Engineer: The target is an Hpt domain-containing protein from Opitutaceae: MDTSPSNPPNLALAQLMDVVGPESTRDLVSTYLKEFDGLIRTMAGGDREAQHRATHALKSSSRHMGLLTLSGRLQALESRLLTPGGQITAQDLAAVTEEFNRASKPLRTFVHTGG

The starting antibody Fv is: VH: EVQLVESGGGLVQPDGSLRLSCAVSGYTSYIGDYSNWIRQTPGKGLEWVASVSLSGYREYNPSVKGRITISRDGSKNTFYLQMNSLRAEDTAVYYCAKSYGFLSLGAFDVWGQGTLVTVSS VL: DIQLTQSPSSLSASVGDRVTITCRASKSLNEVQKLFFNWYQQKPGRAPKLLIYAASNLQSGVPSRFSGSGSGTDFTLTISSLQPEDFATYYCQQRYRNLRTFGQGTKVEIK

The two are predicted to dock like this:
């Protein structure tokens, strides 16, 4: 039976795996997947500083996970929060969540087949 | 501002045990953060000992695997180094350190001031 | 595993001198791997301090007289004009896979 590690699902994760190894990469991906819902809940809240921190964290993490479309959506929302009167709407959060659900499927496969 | 303070060092006999603690203040958790222990001796210089991720994934220098355990308590902003079966070569200054963010996965961004562990015969 | 060998082990220099410290990796680092190559400064009785990360980026608060460069197996820390507060020991460090490895250090002493 082949015991080789699972192939990374994108170039960003392949590069990360080359440096930090397969187990550390899997741990980082798993943590990202686990923390998404909490960060989205914070983005939906009324505390503007917390919204900005959560949006920034998710944008940065998504980029490192290789989810560049999602990271781009989050960058647009982060910019809007810096504009006076800018708001994150329920429609925005639904769009982010939908993109995450689509883009994260290869990440979930990567974490589960490795484990 | 992130600050780290080690405690628990001291004199211990060979084959003894010791638990080091690192209290972290001023810290906001970030995906990709690591908590680390590094030790230093005049003969061996700086040596990475162990790391633990935000999720609890642990990594060890092969030289200490099996005798040393890193752990964290997120509710107390504290992480630990449990050291068992201590040997003379474990005598060192032990530093705790934080790696902050994805680009710092390979670096040690903020360090404590160290705690001395002496294993005397 | 990657071993890091620094040279020289020590040097004596005067204030104002240009100082160069070399760190050689036992395996060639590609462009991604070098982003996990770092330098630290340690003064006597104090903890190490991150000086340069990702081979060439200055950590916040580090004077611009410090610079890092290199590729492949050879990496260099340069102090363009040595100051009294720069007398210290300097360490290179790399993460590869699970391991975080330090060079043996280079002590910079006053002449």
């Amino acid at each position: 039976m082949d015991t080789s590690p699972s192939n990374p699902p994108n170039l960003a994760l392949a590069q990360l795996m080359d440096v930090v190894g397969p187990e550390s990469t899997r741990d980082l991906v798993s943590t990202y997947l686990k923390e998404f819902d909490g960060l989205i809940r914070t983005m939906a809240g009324g505390d503007r500083e917390a919204q900005h921190r959560a949006t920034h964290a998710l944008k940065s993490s998504s980029r490192h996970m290789g989810l560049l479309t999602l990271s781009g959506r989050l960058q647009a929302l982060e910019s809007r929060l810096l504009t006076p009167g800018g708001q994150i709407t329920a429609q925005d959060l639904a769009a982010v969540t939908e993109e995450f659900n689509r883009a994260s499927k290869p990440l979930r496969t990567f974490v589960h087949t490795g484990g | 501002e992130v600050q780290l303070v080690e405690s628990g060092g001291g004199l211990v006999q060979p084959d003894g045990s010791l638990r080091l603690s690192c209290a972290v203040s001023g810290y906001t958790s970030y995906i990709g953060d690591y908590s680390n222990w590094i030790r230093q001796t005049p003969g061996k210089g700086l040596e990475w000992v162990a790391s633990v991720s935000l999720s609890g994934y642990r990594e060890y220098n092969p030289s200490v695997k099996g005798r040393i355990t890193i752990s964290r308590d997120g509710s107390k902003n504290t992480f630990y180094l449990q050291m068992n079966s201590l040997r003379a070569e474990d005598t060192a200054v032990y530093y705790c350190a934080k790696s902050y963010g994805f680009l710092s996965l390979g670096a040690f961004d903020v360090w404590g001031q160290g705690t001395l562990v002496t294993v005397s015969s | 595993d990657i071993q890091l060998t620094q040279s020289p082990s020590s040097l004596s220099a005067s204030v104002g001198d240009r100082v160069t410290i070399t760190c050689r990796a036992s395996k060639s680092l590609n462009e991604v791997q070098k982003l996990f190559f770092n330098w630290y400064q340690q003064k006597p009785g104090r903890a190490p301090k991150l000086l340069i990360y990702a081979a060439s980026n200055l950590q916040s608060g580090v004077p611009s007289r410090f610079s890092g460069s290199g590729s492949g197996t050879d990496f260099t820390l340069t102090i363009s004009s040595l100051q009294p507060e720069d007398f210290a020991t300097y360490y290179c460090q790399q993460r590869y896979r699970n391991l975080r490895t330090f060079g043996q250090g280079t002590k910079v002493e006053i002449k």

How does it sit?

Analyst: All structures and binding effects here are predictions; nothing has been made or tested. Numbering is sequential along each chain. Heavy-chain Ser53 and Ser55 hydrogen-bond to target Asp27, while heavy-chain Phe102 rests against target Leu28, Ser61, His64 and Met65. Light-chain Phe36 covers target Val19 and Val20.

Engineer: Heavy-chain S53Y/G101P: keep or toss, binding-wise?

Analyst: Keep; predicted binding improves, making this the baseline. Tyr53 moves its hydrogen bond from target Asp27 to Ser24 and lies against both. Pro101 reaches target Leu28, where glycine had no steady contact. Both add nonpolar surface, and either could explain the gain.

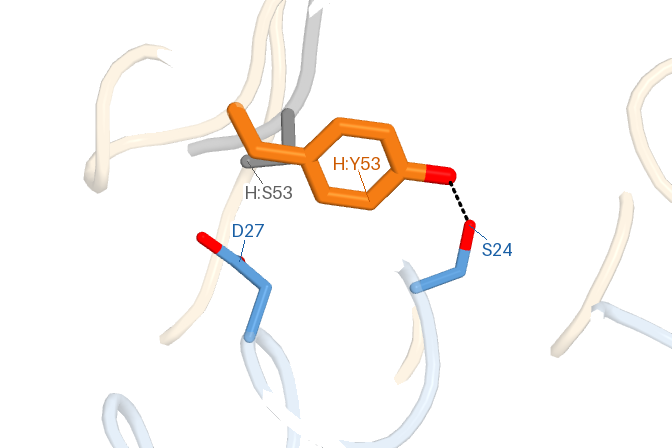
Heavy-chain S53Y near target Ser24 and Asp27, with the old side chain gray, the new orange and target residues blue. In every panel, a dashed line is a polar contact in that particular model; only those that persist from model to model count as bonds in the text.

Engineer: Tell me plainly whether light-chain V32L/Y96K helps or harms binding.

Analyst: Harms, by prediction. Both original residues contact target Val19. Leu32 keeps only target Gln15, and Lys96 merely grazes Val19, so that hydrophobic spot probably loses useful cover.

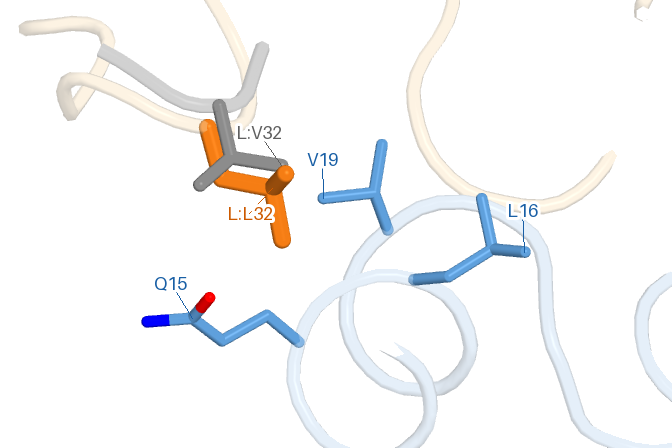
Light-chain V32L near target Gln15, Leu16 and Val19.

Engineer: I'm deciding whether to order heavy-chain P101A with light-chain F36R. Does it bind better or worse than the baseline?

Analyst: Far worse, as modelled, with no reliable placement. Pro101 had touched target Leu28, and Phe36 target Leu16, Val19 and Val20. Arginine seems ill suited to that greasy patch, though the edits can't be separated.

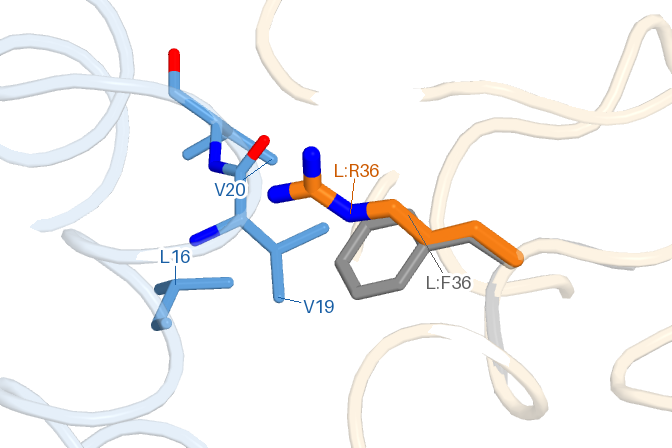
Light-chain F36R overlaid on the baseline pose, near target Leu16, Val19 and Val20.

Engineer: Could heavy-chain P101K give a tighter hold?

Analyst: No, a much looser predicted hold, and no dependable pose. Lysine would put a charge by target Leu28 and remove proline's backbone restraint; either might hurt.

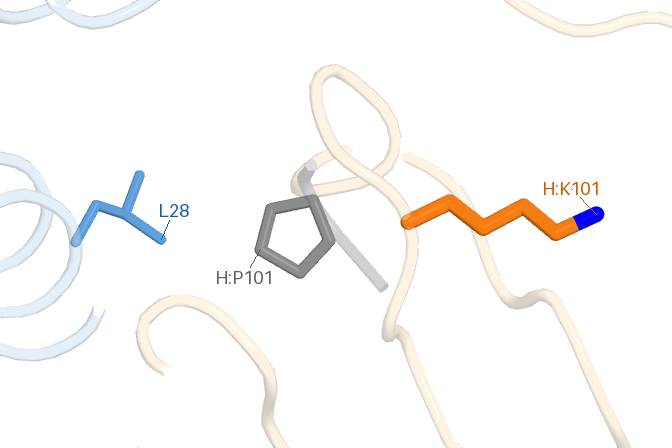
Heavy-chain P101K overlaid on the baseline pose, near target Leu28.

Engineer: Is the effect of heavy-chain S29I with light-chain Y96L on affinity positive, negative, or null?

Analyst: Strongly negative in the prediction, with the pose uncertain. Ser29 only skimmed target residues including Thr42 and Arg53, while Tyr96 lay against target Val19. Added bulk or the lost aromatic ring could be responsible.

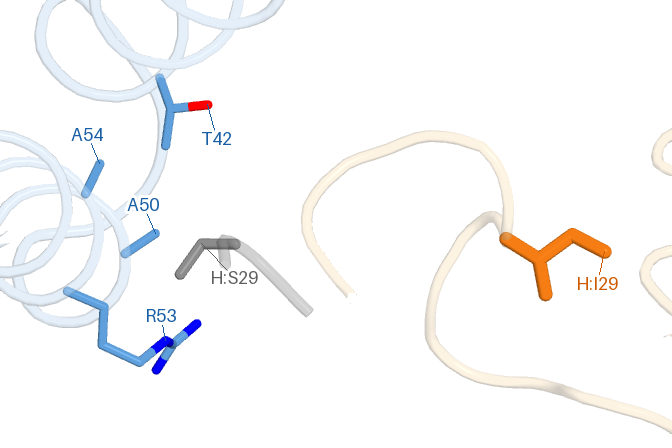
Heavy-chain S29I overlaid on the baseline pose, near target Thr42, Ala50, Arg53 and Ala54.

Engineer: Is the heavy-chain S29L mutant a weaker or stronger partner?

Analyst: Weaker, the prediction suggests. Leucine loses serine's glancing contacts and finds no lasting ones. With the isoleucine mutant, this hints that bulky hydrophobics are unwelcome here.

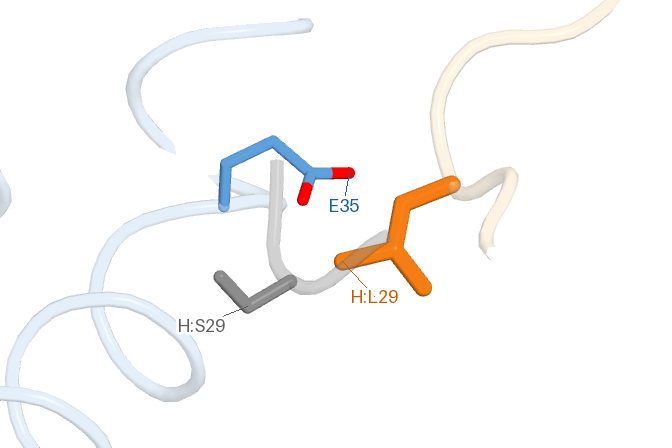
Heavy-chain S29L near target Glu35, with the baseline overlaid on the new pose.

Engineer: Heavy-chain I31P with light-chain V32Y: keep or toss?

Analyst: Either; predicted binding is about the same, so the baseline stays. Pro31 retains isoleucine's contacts with target Glu35 and Leu39. Tyr32 keeps target Gln15 and Val19 and adds Leu16, but light-chain Gln33 leaves Val19, perhaps cancelling any gain.

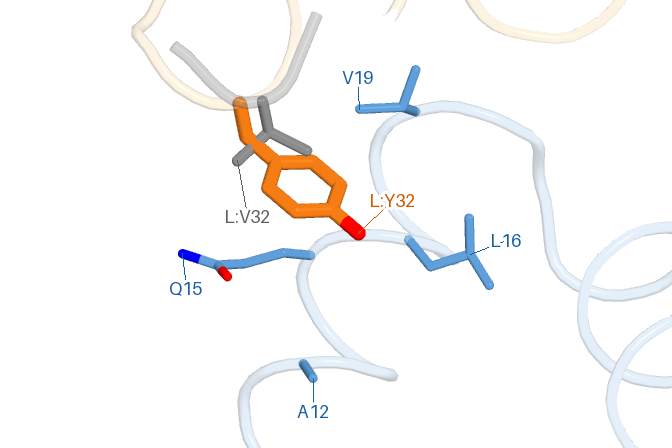
Light-chain V32Y near target Ala12, Gln15, Leu16 and Val19.

Engineer: Does heavy-chain S55D/L105Y help or harm?

Analyst: It harms predicted binding badly, leaving no trustworthy pose. Ser55 had hydrogen-bonded to target Asp27, which another aspartate would probably repel. Tyrosine may also crowd target His64, where Leu105 rested.

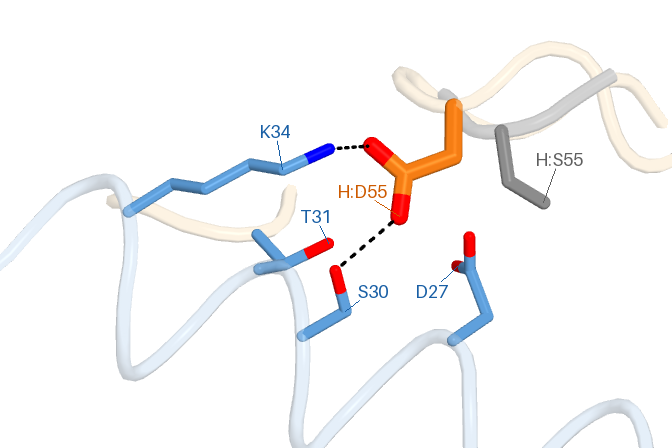
Heavy-chain S55D near target Asp27, Ser30, Thr31 and Lys34.

Engineer: Would heavy-chain E59Y/L103H bind better or worse than the baseline?

Analyst: Worse; computed binding drops. Glu59's hydrogen bond to target Ser24 gives way to faint tyrosine contacts with Glu23 and Ser24, a plausible cost. His103 also loses leucine's slight touch on target His56.

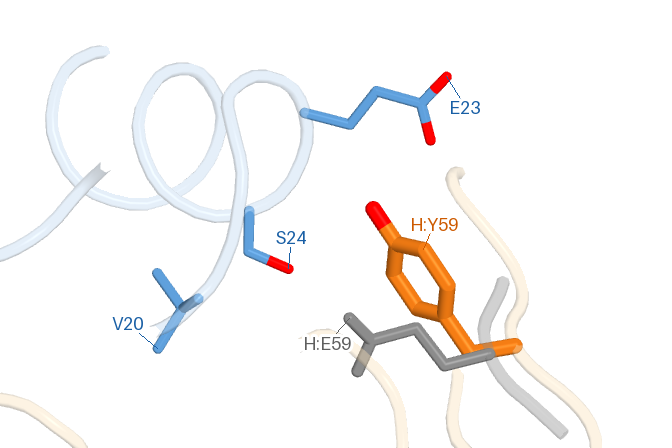
Heavy-chain E59Y near target Val20, Glu23 and Ser24.

Engineer: Could heavy-chain Y34R/G106F tighten the hold?

Analyst: Yes, the modelled hold is tighter, and this becomes the baseline. Neither original residue had steady target contact. Arg34 now forms a salt bridge with target Asp27 and hydrogen bonds with Ser24, while Phe106 meets target Leu28. Charge pairs with charge, and ring with hydrophobe. The pose shifts, and heavy-chain Ser55 releases Asp27.

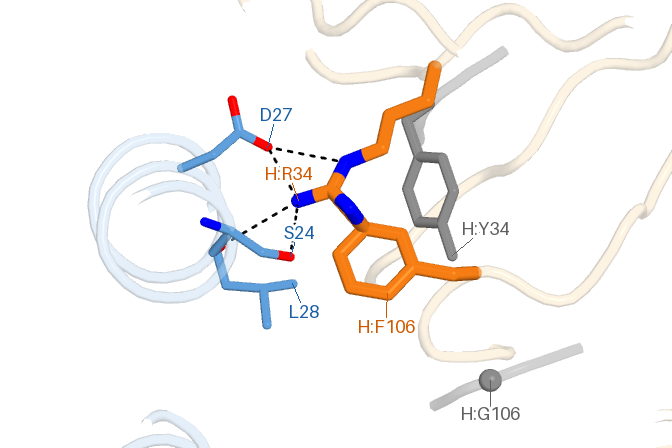
Heavy-chain Y34R/G106F near target Ser24, Asp27 and Leu28.

Engineer: Is light-chain Q33R positive, negative, or null for affinity?

Analyst: Strongly negative, as computed. Glutamine leans on target Val19, while arginine finds no stable partner, perhaps because its charge suits that nonpolar surface poorly. Light-chain Val32 also loses target Leu16.

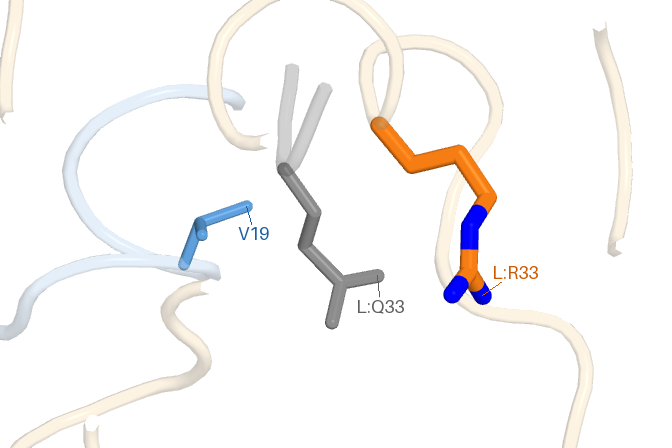
Light-chain Q33R near target Val19.

Engineer: Is heavy-chain R34A a weaker or stronger partner?

Analyst: Much weaker, by prediction. Alanine loses the salt bridge to target Asp27 and the bonds to Ser24. Heavy-chain Ser55 regains Asp27 without making up the loss. This lone edit suggests that arginine's reach and charge matter.

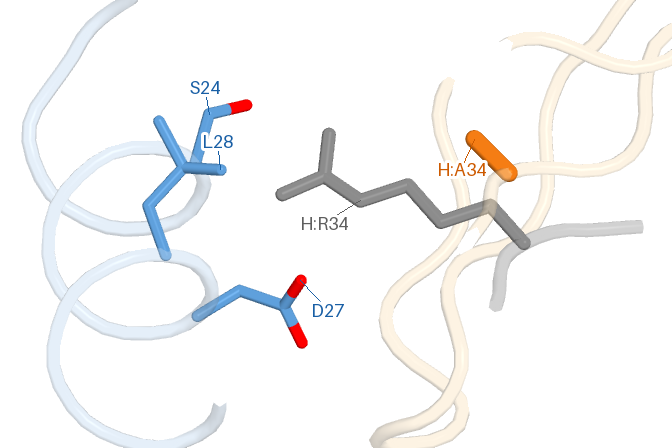
Heavy-chain R34A near target Ser24, Asp27 and Leu28.

Engineer: Light-chain L35I: keep or toss?

Analyst: Toss; predicted binding worsens sharply. Both isomers touch target His64, so that contact doesn't explain it. Elsewhere, heavy-chain Gly32 loses target Glu35 and heavy-chain Phe102 loses target Leu39. Branching nearer the backbone may disturb the fit.

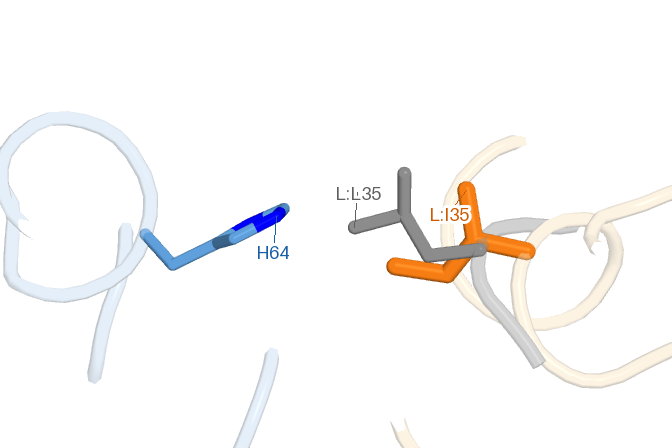
Light-chain L35I near target His64.

Engineer: Tell me whether heavy-chain L103P helps or harms.

Analyst: It helps predicted binding greatly, and becomes the baseline. Neither leucine nor proline steadily touches the target, but their heavy-chain neighbours gain contacts: Pro101 with target Thr31, Phe102 with Leu28, and Phe106 with Ser24. Hydrogen bonds to target Glu35 and the Ser24 backbone disappear. Proline plausibly holds CDR-H3 in a better-fitting shape.

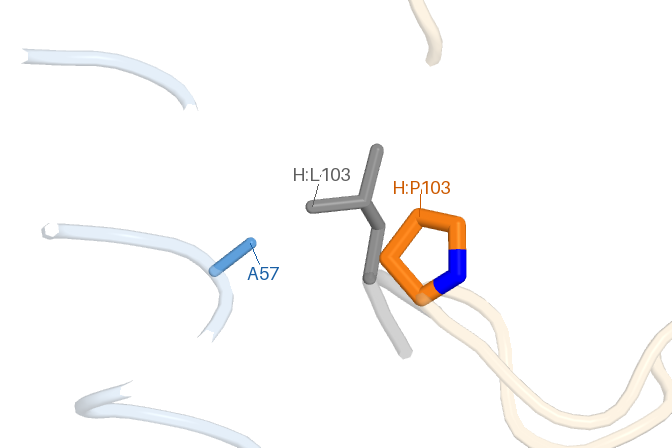
Heavy-chain L103P near target Ala57.

Engineer: If I order light-chain L35S/R95K, should I expect better or worse binding?

Analyst: Far worse is expected, and no convincing pose emerges. Leu35 had covered target His64, and Arg95 hydrogen-bonded to target Ser24 and the Val20 backbone. Serine offers less surface, and lysine may not bridge both partners.

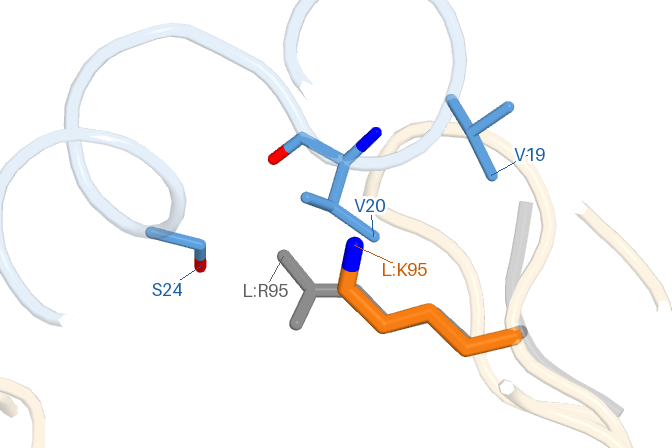
Light-chain R95K overlaid on the baseline pose, near target Val19, Val20 and Ser24.

Engineer: Could heavy-chain S55T with light-chain F36I give a tighter hold?

Analyst: No, a far looser predicted hold, with placement unresolved. Ser55 only brushed target Glu23, whereas Phe36 spanned target Leu16, Val19 and Val20. The lost ring is my suspect, as with F36R, though neither edit appears alone.

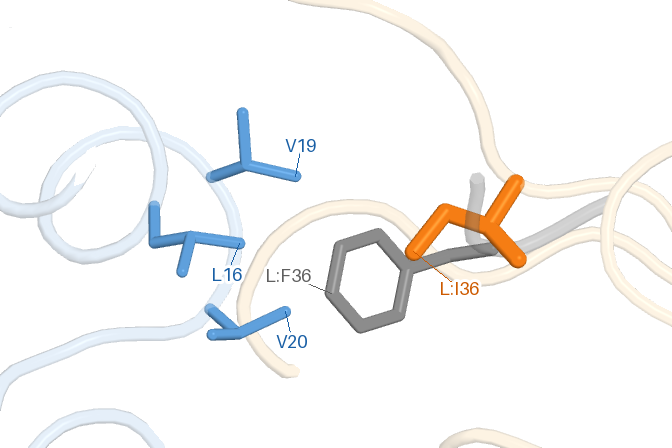
Light-chain F36I overlaid on the baseline pose, near target Leu16, Val19 and Val20.

Engineer: Is light-chain L35K's effect positive, negative, or null?

Analyst: Strongly negative in the model, which finds no reliable pose. Leucine had rested on target His64. Given the isoleucine and serine mutants, its particular shape seems to matter, beyond being nonpolar.

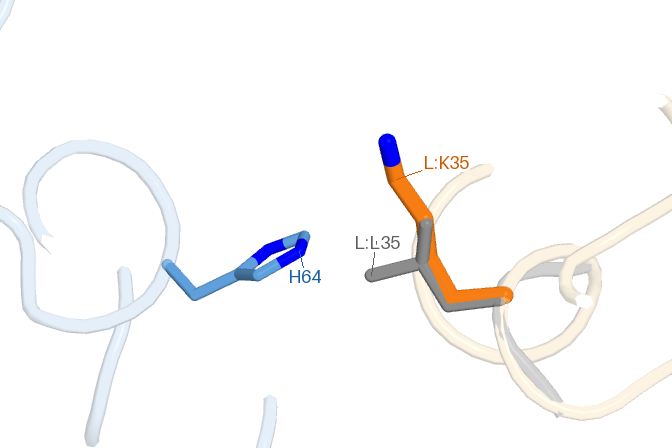
Light-chain L35K overlaid on the baseline pose, near target His64.

Engineer: Which design is best overall?

Analyst: The one carrying heavy-chain Y34R/S53Y/G101P/L103P/G106F, predicted with a confident interface to bind far better than the start: VH: EVQLVESGGGLVQPDGSLRLSCAVSGYTSYIGDRSNWIRQTPGKGLEWVASVYLSGYREYNPSVKGRITISRDGSKNTFYLQMNSLRAEDTAVYYCAKSYPFPSLFAFDVWGQGTLVTVSS VL: DIQLTQSPSSLSASVGDRVTITCRASKSLNEVQKLFFNWYQQKPGRAPKLLIYAASNLQSGVPSRFSGSGSGTDFTLTISSLQPEDFATYYCQQRYRNLRTFGQGTKVEIK

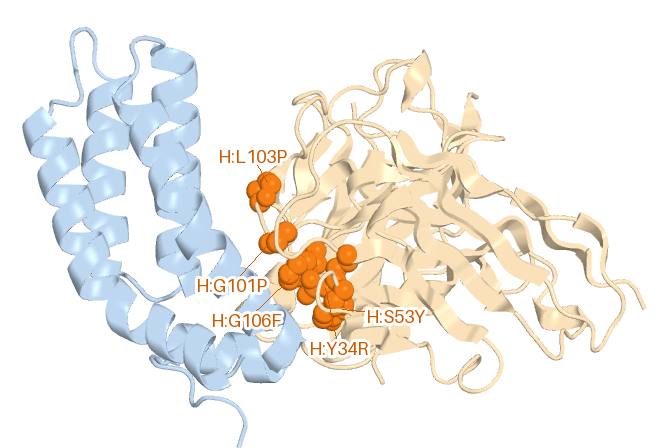
The final complex, target pale blue and binder pale orange, with side chains that differ from the start as orange spheres.

Engineer: What does this target want from a binder?

Analyst: The predictions favor polar partners and hydrophobic cover along its helices. On the heavy chain, that means Arg34 pairing with target Asp27 and Ser24, Tyr53 bonding to Ser24, and Phe102, Leu105 and Phe106 around target Leu28, with Pro101 and Pro103 probably shaping their loop.

On the light chain, they favor aromatic Phe36 and Tyr96 and neutral Gln33 at the target's Val19 patch, Leu35 against target His64, and Arg95 bridging target Val20 and Ser24.

They disfavor new positive charges beside Val19 or at heavy-chain 101, bulky hydrophobics at heavy-chain 29, shortening heavy-chain Arg34 to alanine, and even a conservative swap at light-chain Leu35.